Q: The target is a DUF3791 domain-containing protein from an unclassified Fibrobacter, possibly just one domain of it: MCTAKELEFSVFVIHKLASAWGKTPAEVYAVLNDTKILDDYLIPCYDTLHTMGSEAVTAELTDFARERGVAV

The starting binder is a nanobody: QVQLQESGGGLVQAGGSLRLSCAKSGRNIIIRTMGWFRQAPGKEREFVAAILGLEGSTNYADSVKGRFTILRDKGMNTAYLQMNSLEPEDTAVYYCAASPIRTRDRDNYHFWGQGTQVTVSS

Co-folded model of the target and the binder:
Amino acid sequence: MCTAKELEFSVFVIHKLASAWGKTPAEVYAVLNDTKILDDYLIPCYDTLHTMGSEAVTAELTDFARERGVAV
Amino acid sequence: QVQLQESGGGLVQAGGSLRLSCAKSGRNIIIRTMGWFRQAPGKEREFVAAILGLEGSTNYADSVKGRFTILRDKGMNTAYLQMNSLEPEDTAVYYCAASPIRTRDRDNYHFWGQGTQVTVSS
């Protein structure tokens, strides 16, 4: 179950990652969905992640995507 | 939600060993860091050890390096703290903690166990 706050934050993060990765938001969504980072990390860990600065969140998610084999 | 349950605490003689376990249950969310903190009476809760990321990088407080080892199962649901060469100064309540991010900073751990007592007698 995804709250409105979780959704808004996820959209914000997807756009930040799109800028950082040089990809479209749709491509970033596909990456986060295929790696399960969206459903198993970004959404359920909202309470921790939303308190971080956008640069810190971007770095953490980029590191996690790389850990899961994504070339970014 | 995520629940953490410690076990393995108790009374041990100086120079002895104990292994603490921490089991994660509840909601299936990804935890990138599992760690151990301890709190002696009248002192602040202090970092002991953490195991971070998929690669399992470890980090230890200087006071326990060489004596304690943190381990984690491949399923990422159980962490262990092997405590060797125990000293009376290791007496404390030991807390398992977990974080969605890679960190040793106490303030970034959002999931905590209830604590287990370790008492090291001389």
């Amino acid at each position: 179950m995804c709250t409105a706050k979780e959704l808004e934050f996820s959209v914000f993060v997807i756009h930040k990652l799109a800028s950082a990765w040089g990809k479209t938001p749709a491509e970033v969504y596909a990456v986060l969905n295929d790696t399960k980072i969206l459903d198993d990390y970004l959404i359920p860990c909202y309470d921790t992640l939303h308190t971080m600065g956008s640069e810190a969140v971007t770095a953490e998610l980029t590191d996690f995507a790389r850990e899961r084999g994504v070339a970014v | 939600q995520v629940q953490l349950q410690e076990s393995g605490g108790g009374l041990v003689q100086a120079g002895g060993s104990l292994r603490l376990s921490c089991a994660k249950s509840g909601r299936n969310i990804i935890i990138r860091t599992m760690g151990w903190f301890r709190q002696a009476p009248g002192k602040e809760r202090e970092f002991v050890a953490a195991i971070l990321g998929l690669e399992g990088s470890t980090n230890y407080a200087d006071s326990v390096k060489g004596r304690f080892t943190i381990l984690r199962d491949k399923g990422m649901n159980t962490a262990y703290l092997q405590m060797n060469s125990l000293e009376p100064e290791d007496t404390a309540v030991y807390y398992c903690a977990a974080s969605p991010i890679r960190t040793r900073d106490r303030d970034n751990y959002h999931f905590w166990g209830q604590g287990t007592q370790v008492t090291v007698s001389s």

Where do they meet?

A: On an acidic, largely helical surface. With each chain numbered sequentially, the nanobody's CDR1 touches target Asp40, Tyr41, Pro44 and Phe64, and its Arg32 pairs with target Glu60, Asp63 and Glu67. CDR2 also meets Glu67, while CDR3 runs from target Thr48 and Met52 to those acids. All structures and binding effects here are model predictions, untested by any assay.

Q: What do the nanobody substitutions p.Ile30Thr and p.Arg102Lys do?

A: This variant comes out far ahead in the prediction and becomes the baseline, the design to beat. In CDR1, Thr30 still rests against target Tyr41 and Phe64, but hydrogen-bonds to the target's Asp40 backbone through its hydroxyl instead of its main chain. In CDR3, Lys102 keeps arginine's salt bridge to target Glu67 and adds one to Asp63. Either change could account for the gain.

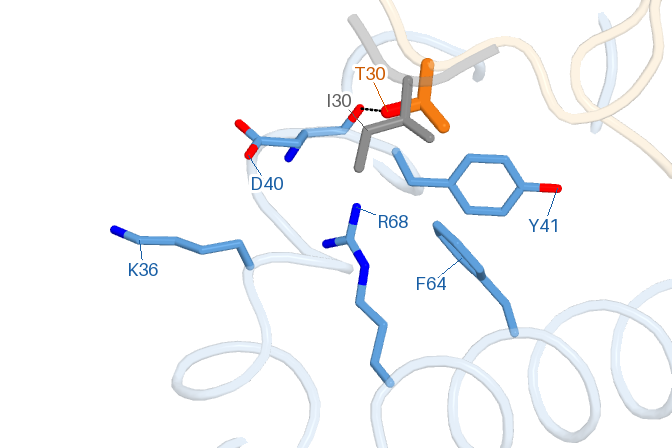
p.Ile30Thr near target Asp40, Tyr41 and Phe64, with the old side chain gray, the new one orange and target residues blue. These views use one predicted model apiece and draw its polar contacts as dashes; the discussion ignores those that don't recur across predictions.

Q: What about p.Arg32Asn with p.Ile101Phe?

A: The pair is predicted to bind far worse, with no reliable placement on the target. Short, neutral asparagine cannot reproduce Arg32's salt bridges, and phenylalanine may crowd target Met52 and Glu60, where Ile101 fits.

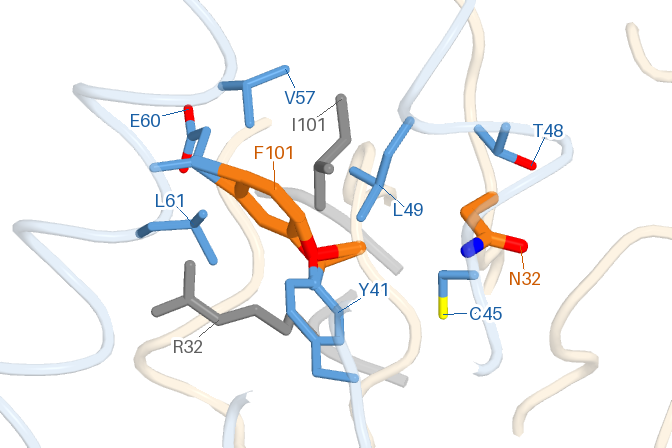
p.Arg32Asn and p.Ile101Phe near target Tyr41, Leu49 and Glu60.

Q: And p.Ile29Val, p.Thr30Ser, p.Gly53Ser and p.Lys102Leu?

A: The predicted effect is strongly negative. Val29 sits against target Pro44, and the serines add hydrogen bonds to target Arg68 and Glu67. But Leu102 forfeits lysine's salt bridges, Arg32 loses target Asp63, and Ile101 leaves target Met52. The lost charge pairs probably outweigh the additions.

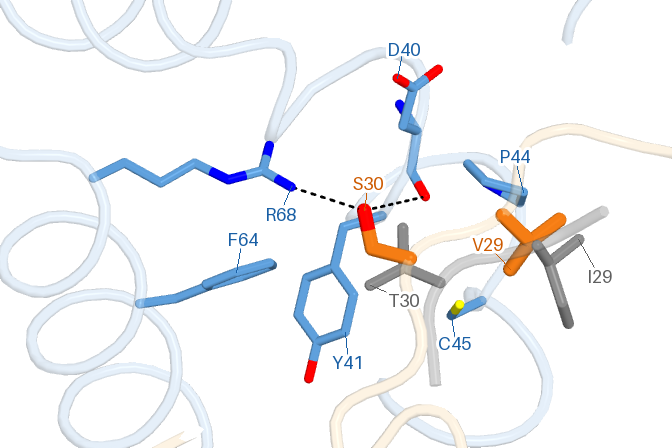
p.Thr30Ser and p.Ile29Val near target Asp40, Pro44 and Arg68.

Q: How does p.Arg32Met with p.Gly53Leu fare?

A: It falls far behind in the prediction, and its position is uncertain. Methionine offers length but no charge for the target's acids. In CDR2, leucine adds bulk where Gly53 only grazes target Glu67.

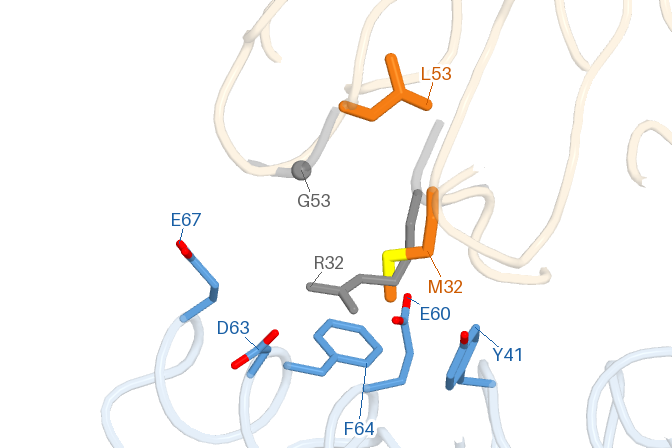
p.Arg32Met and p.Gly53Leu near target Glu60, Asp63 and Glu67.

Q: Suppose p.Gly53Lys is combined with p.Lys102Leu?

A: That is predicted to destabilize the complex greatly, leaving no dependable arrangement. Net charge is unchanged, so a lysine at 53 apparently cannot stand in for the one bridging target Asp63 and Glu67.

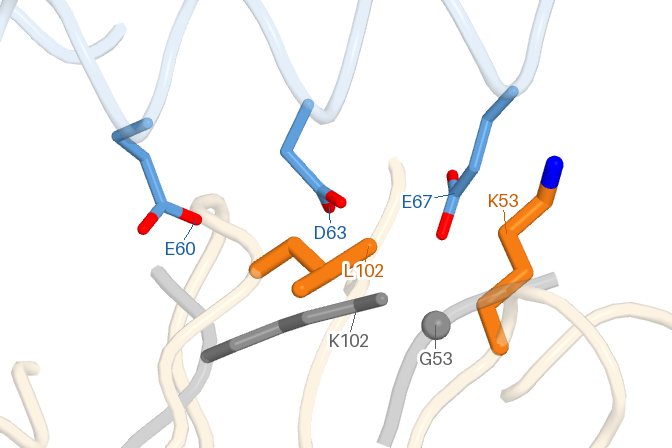
p.Lys102Leu and p.Gly53Lys, overlaid on the baseline pose, near target Glu60, Asp63 and Glu67.

Q: What happens with p.Leu54Pro and p.Glu55Arg?

A: Predicted binding is much worse. Arg55 removes a negative charge beside target Glu67 but finds no lasting partner. Pro54 still touches Glu67, yet loses leucine's backbone hydrogen bond to it, plausibly because proline has no amide hydrogen.

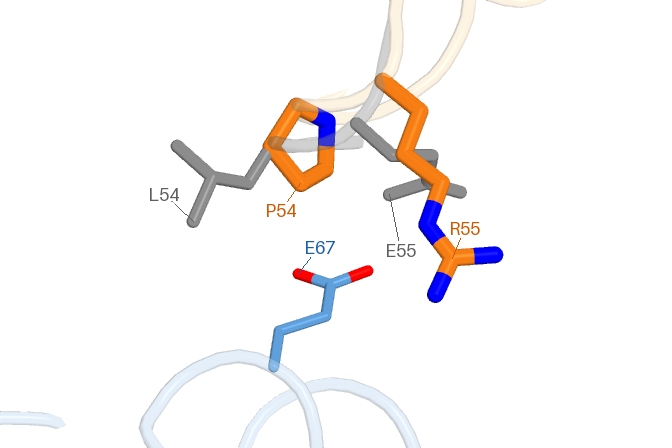
p.Leu54Pro and p.Glu55Arg beside target Glu67.

Q: And p.Ile101Val with p.His110Lys, in CDR3?

A: This variant comes out ahead in the prediction, so both substitutions join the baseline. The smaller Val101 retains contact with target Met52 and Glu60, and Lys110, like histidine, merely brushes target Thr48. These contacts don't explain the gain.

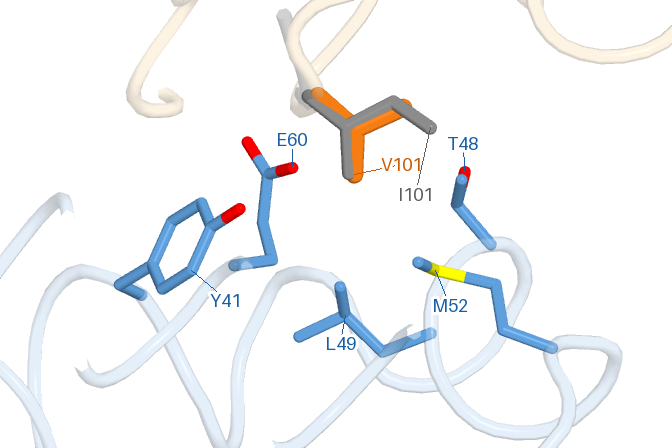
p.Ile101Val near target Leu49, Met52 and Glu60.

Q: What of p.Arg32Lys with p.Asn108Arg?

A: The predicted effect is heavily negative, with no trustworthy docking. Lysine keeps the charge but lacks the broad guanidinium group that may let Arg32 engage several target acids at once. The larger Arg108, replacing a residue that skims target Thr48, could also be responsible.

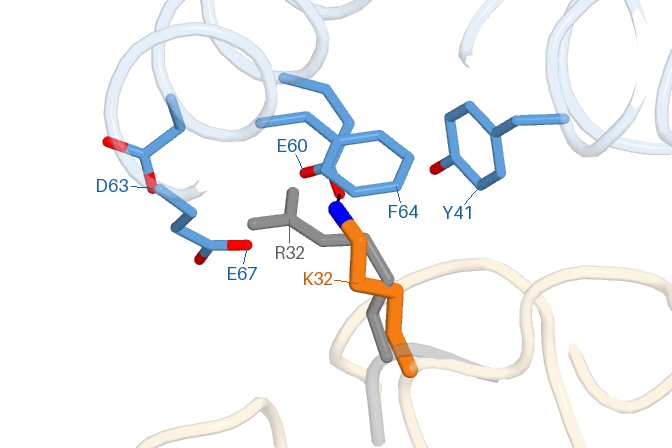
p.Arg32Lys near target Glu60, Asp63 and Glu67.

Q: How about p.Ile31Leu and p.Leu54Ser?

A: They are predicted to stabilize the complex and are carried forward. Ser54 keeps the backbone hydrogen bond to target Glu67 and adds another through its hydroxyl, a likely better match for a carboxylate than leucine. Position 31 has no persistent target contact either way. Nearby, Ile29 settles onto target Pro44, while Thr30 leaves target Tyr41 and returns to main-chain bonding with Asp40.

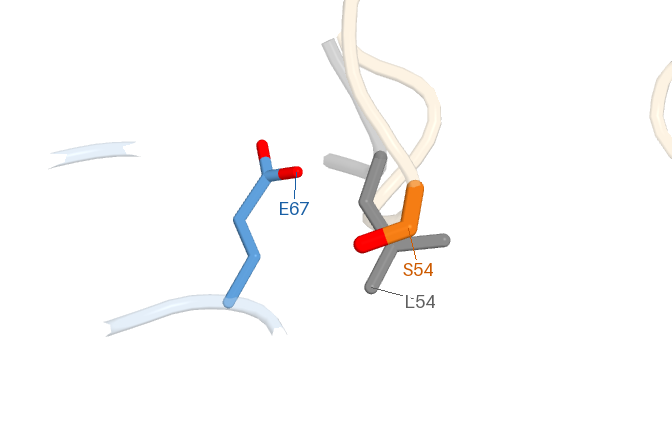
p.Leu54Ser beside target Glu67.

Q: What do p.Arg27Glu, p.Ile29Glu, p.Lys102Asp and p.Lys110Arg do together?

A: They are predicted to bind far worse, and the binding geometry is unresolved. The glutamates replace residues lying against target Pro44, and Asp102 puts negative charge where lysine pairs with target Asp63 and Glu67. Repulsion probably dominates the conservative swap at 110.

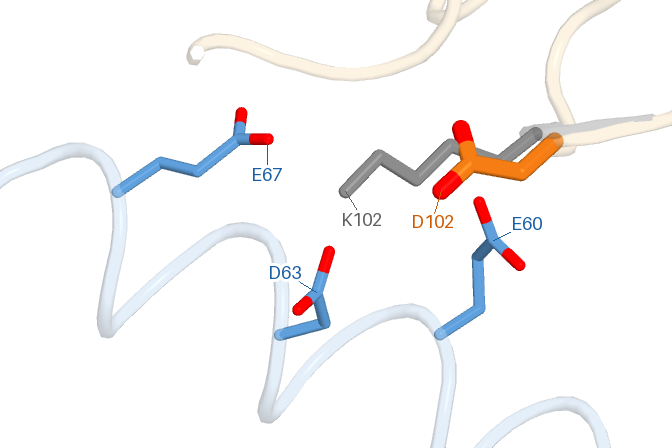
p.Lys102Asp, overlaid on the baseline pose, near target Glu60, Asp63 and Glu67.

Q: And p.Arg32Asp with p.Pro100Tyr?

A: The prediction puts this variant far behind, without a credible pose. Asp32 reverses the charge facing the target's acids. Tyrosine may also overfill the spot where Pro100 nestles against target Cys45 and Thr48 and its backbone bonds to Tyr41.

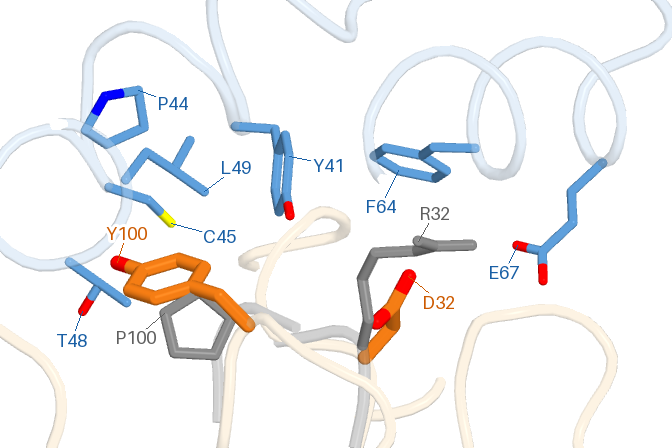
p.Pro100Tyr and p.Arg32Asp, overlaid on the baseline pose, near target Tyr41, Cys45 and Glu67.

Q: What follows from p.Thr30Tyr and p.Gly53Arg?

A: A large predicted destabilization. Tyr30 adds contact with target Tyr41, and Pro100 and Lys110 also gain packing. However, Arg53 finds no stable partner, and Ser54 loses its backbone bond to target Glu67, suggesting that the added bulk displaces CDR2.

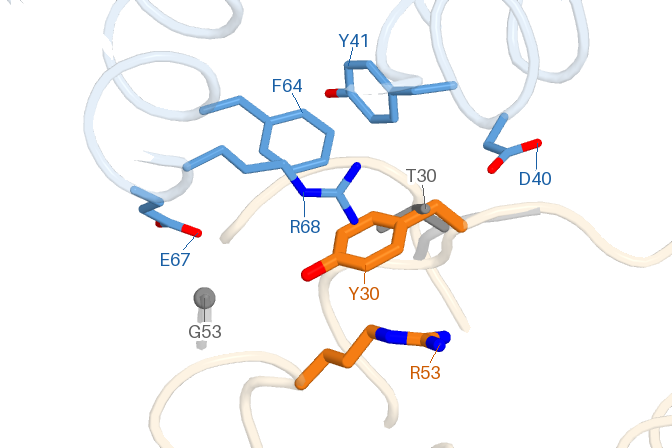
p.Thr30Tyr and p.Gly53Arg near target Tyr41, Phe64 and Glu67.

Q: How do p.Asn28Arg, p.Ser54Asp, p.Glu55Arg and p.Ser99Ala fare?

A: The predicted effect is positive, making this the baseline. Arg28 forms a salt bridge with target Asp40, which asparagine hardly reaches, and Ile29 gains target Cys45. Asp54 keeps the backbone bond to target Glu67 and pairs with Arg68, perhaps offsetting its closeness to Glu67's like charge. Arg55 now lies against Glu67, while position 99 still makes no sustained contact. No single substitution can be credited, though Arg55's presence here points to proline as the problem in the earlier pairing.

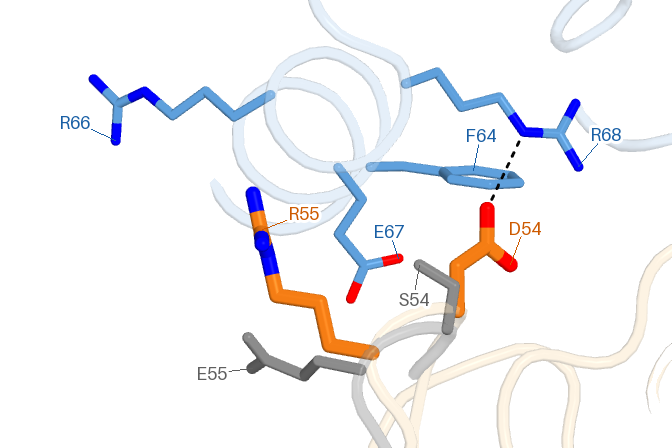
p.Ser54Asp and p.Glu55Arg near target Glu67 and Arg68.

Q: What about p.Arg32Tyr with p.Val101Asn?

A: Binding is predicted to be much worse, with no convincing fit. Tyrosine might pack against target Tyr41 and Phe64 but cannot supply Arg32's salt bridges, and Asn101 brings a polar group to valine's place beside target Met52.

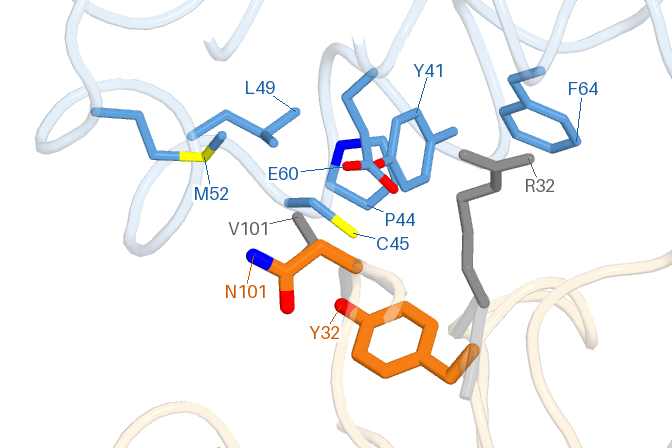
p.Arg32Tyr and p.Val101Asn, overlaid on the baseline pose, near target Tyr41, Met52 and Glu60.

Q: And p.Arg27Phe with p.Asp54Lys?

A: This variant lands far behind in the prediction. Lys54 keeps the backbone bond to target Glu67 but gives up the salt bridge to Arg68. Phe27 loses arginine's contact with target Pro44, while Arg28 and Ile29 release target Asp40 and Cys45, so both loops appear to loosen.

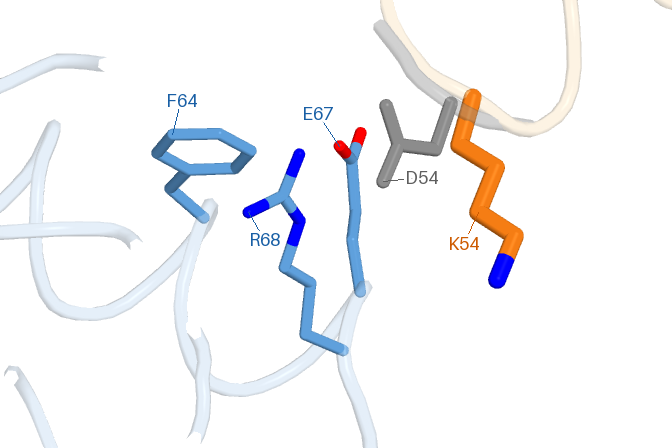
p.Asp54Lys near target Glu67 and Arg68.

Q: What do p.Arg28Lys, p.Ile29Met, p.Arg32Lys and p.Lys102Ile do?

A: They are predicted to destabilize the complex severely, and no clear pose emerges. Lys28 and Met29 alter the residues meeting target Asp40, Pro44 and Cys45. Probably more important, Lys32 and uncharged Ile102 disturb both anchors on target Asp63 and Glu67.

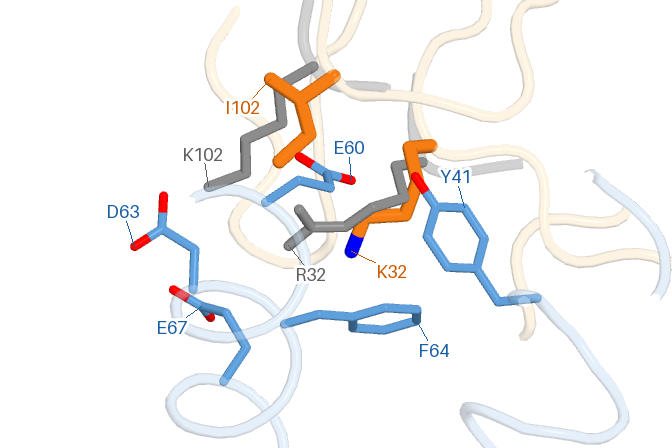
p.Arg32Lys and p.Lys102Ile near target Glu60, Asp63 and Glu67.

Q: Which design is best overall?

A: The baseline carrying Arg28, Thr30, Leu31, Asp54, Arg55, Ala99, Val101, Lys102 and Lys110. It is predicted to bind far better than the start, with a confidently modelled interface: QVQLQESGGGLVQAGGSLRLSCAKSGRRITLRTMGWFRQAPGKEREFVAAILGDRGSTNYADSVKGRFTILRDKGMNTAYLQMNSLEPEDTAVYYCAAAPVKTRDRDNYKFWGQGTQVTVSS

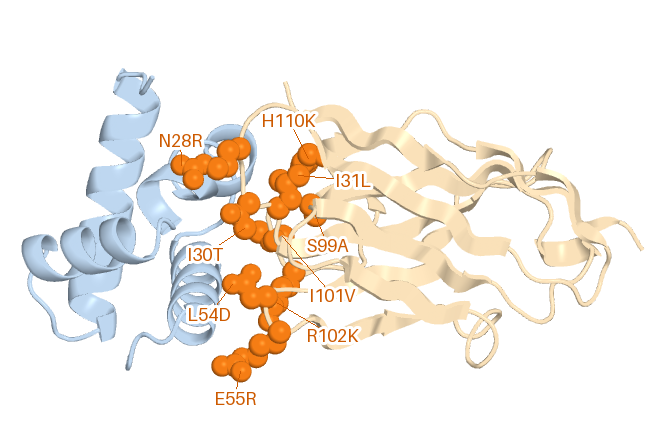
The final complex, with the target pale blue, the nanobody pale orange and side chains differing from the start as orange spheres.

Q: What does this target want from a binder?

A: The predictions favor positive charge aimed at target Glu60, Asp63 and Glu67, supplied by the nanobody's Arg32 and Lys102. Every variant replacing Arg32 or removing the charge at 102 falls far behind, although each carries other substitutions too.

Around that core, they favor Arg28 facing target Asp40, Arg27 and Ile29 on target Pro44, and compact Thr30, Pro100 and Val101 against the target's aromatic and sulfur-containing side chains. Position 54 appears to need a backbone able to bond to target Glu67, and suits a small polar side chain such as aspartate, which reaches target Arg68.

They argue against proline at 54, replacing Gly53, aromatic bulk at 30, 100 or 101, and acids at 32 or 102. Positive charge seems to need the right placement, since variants with it at 53 or 54 fare much worse in the prediction.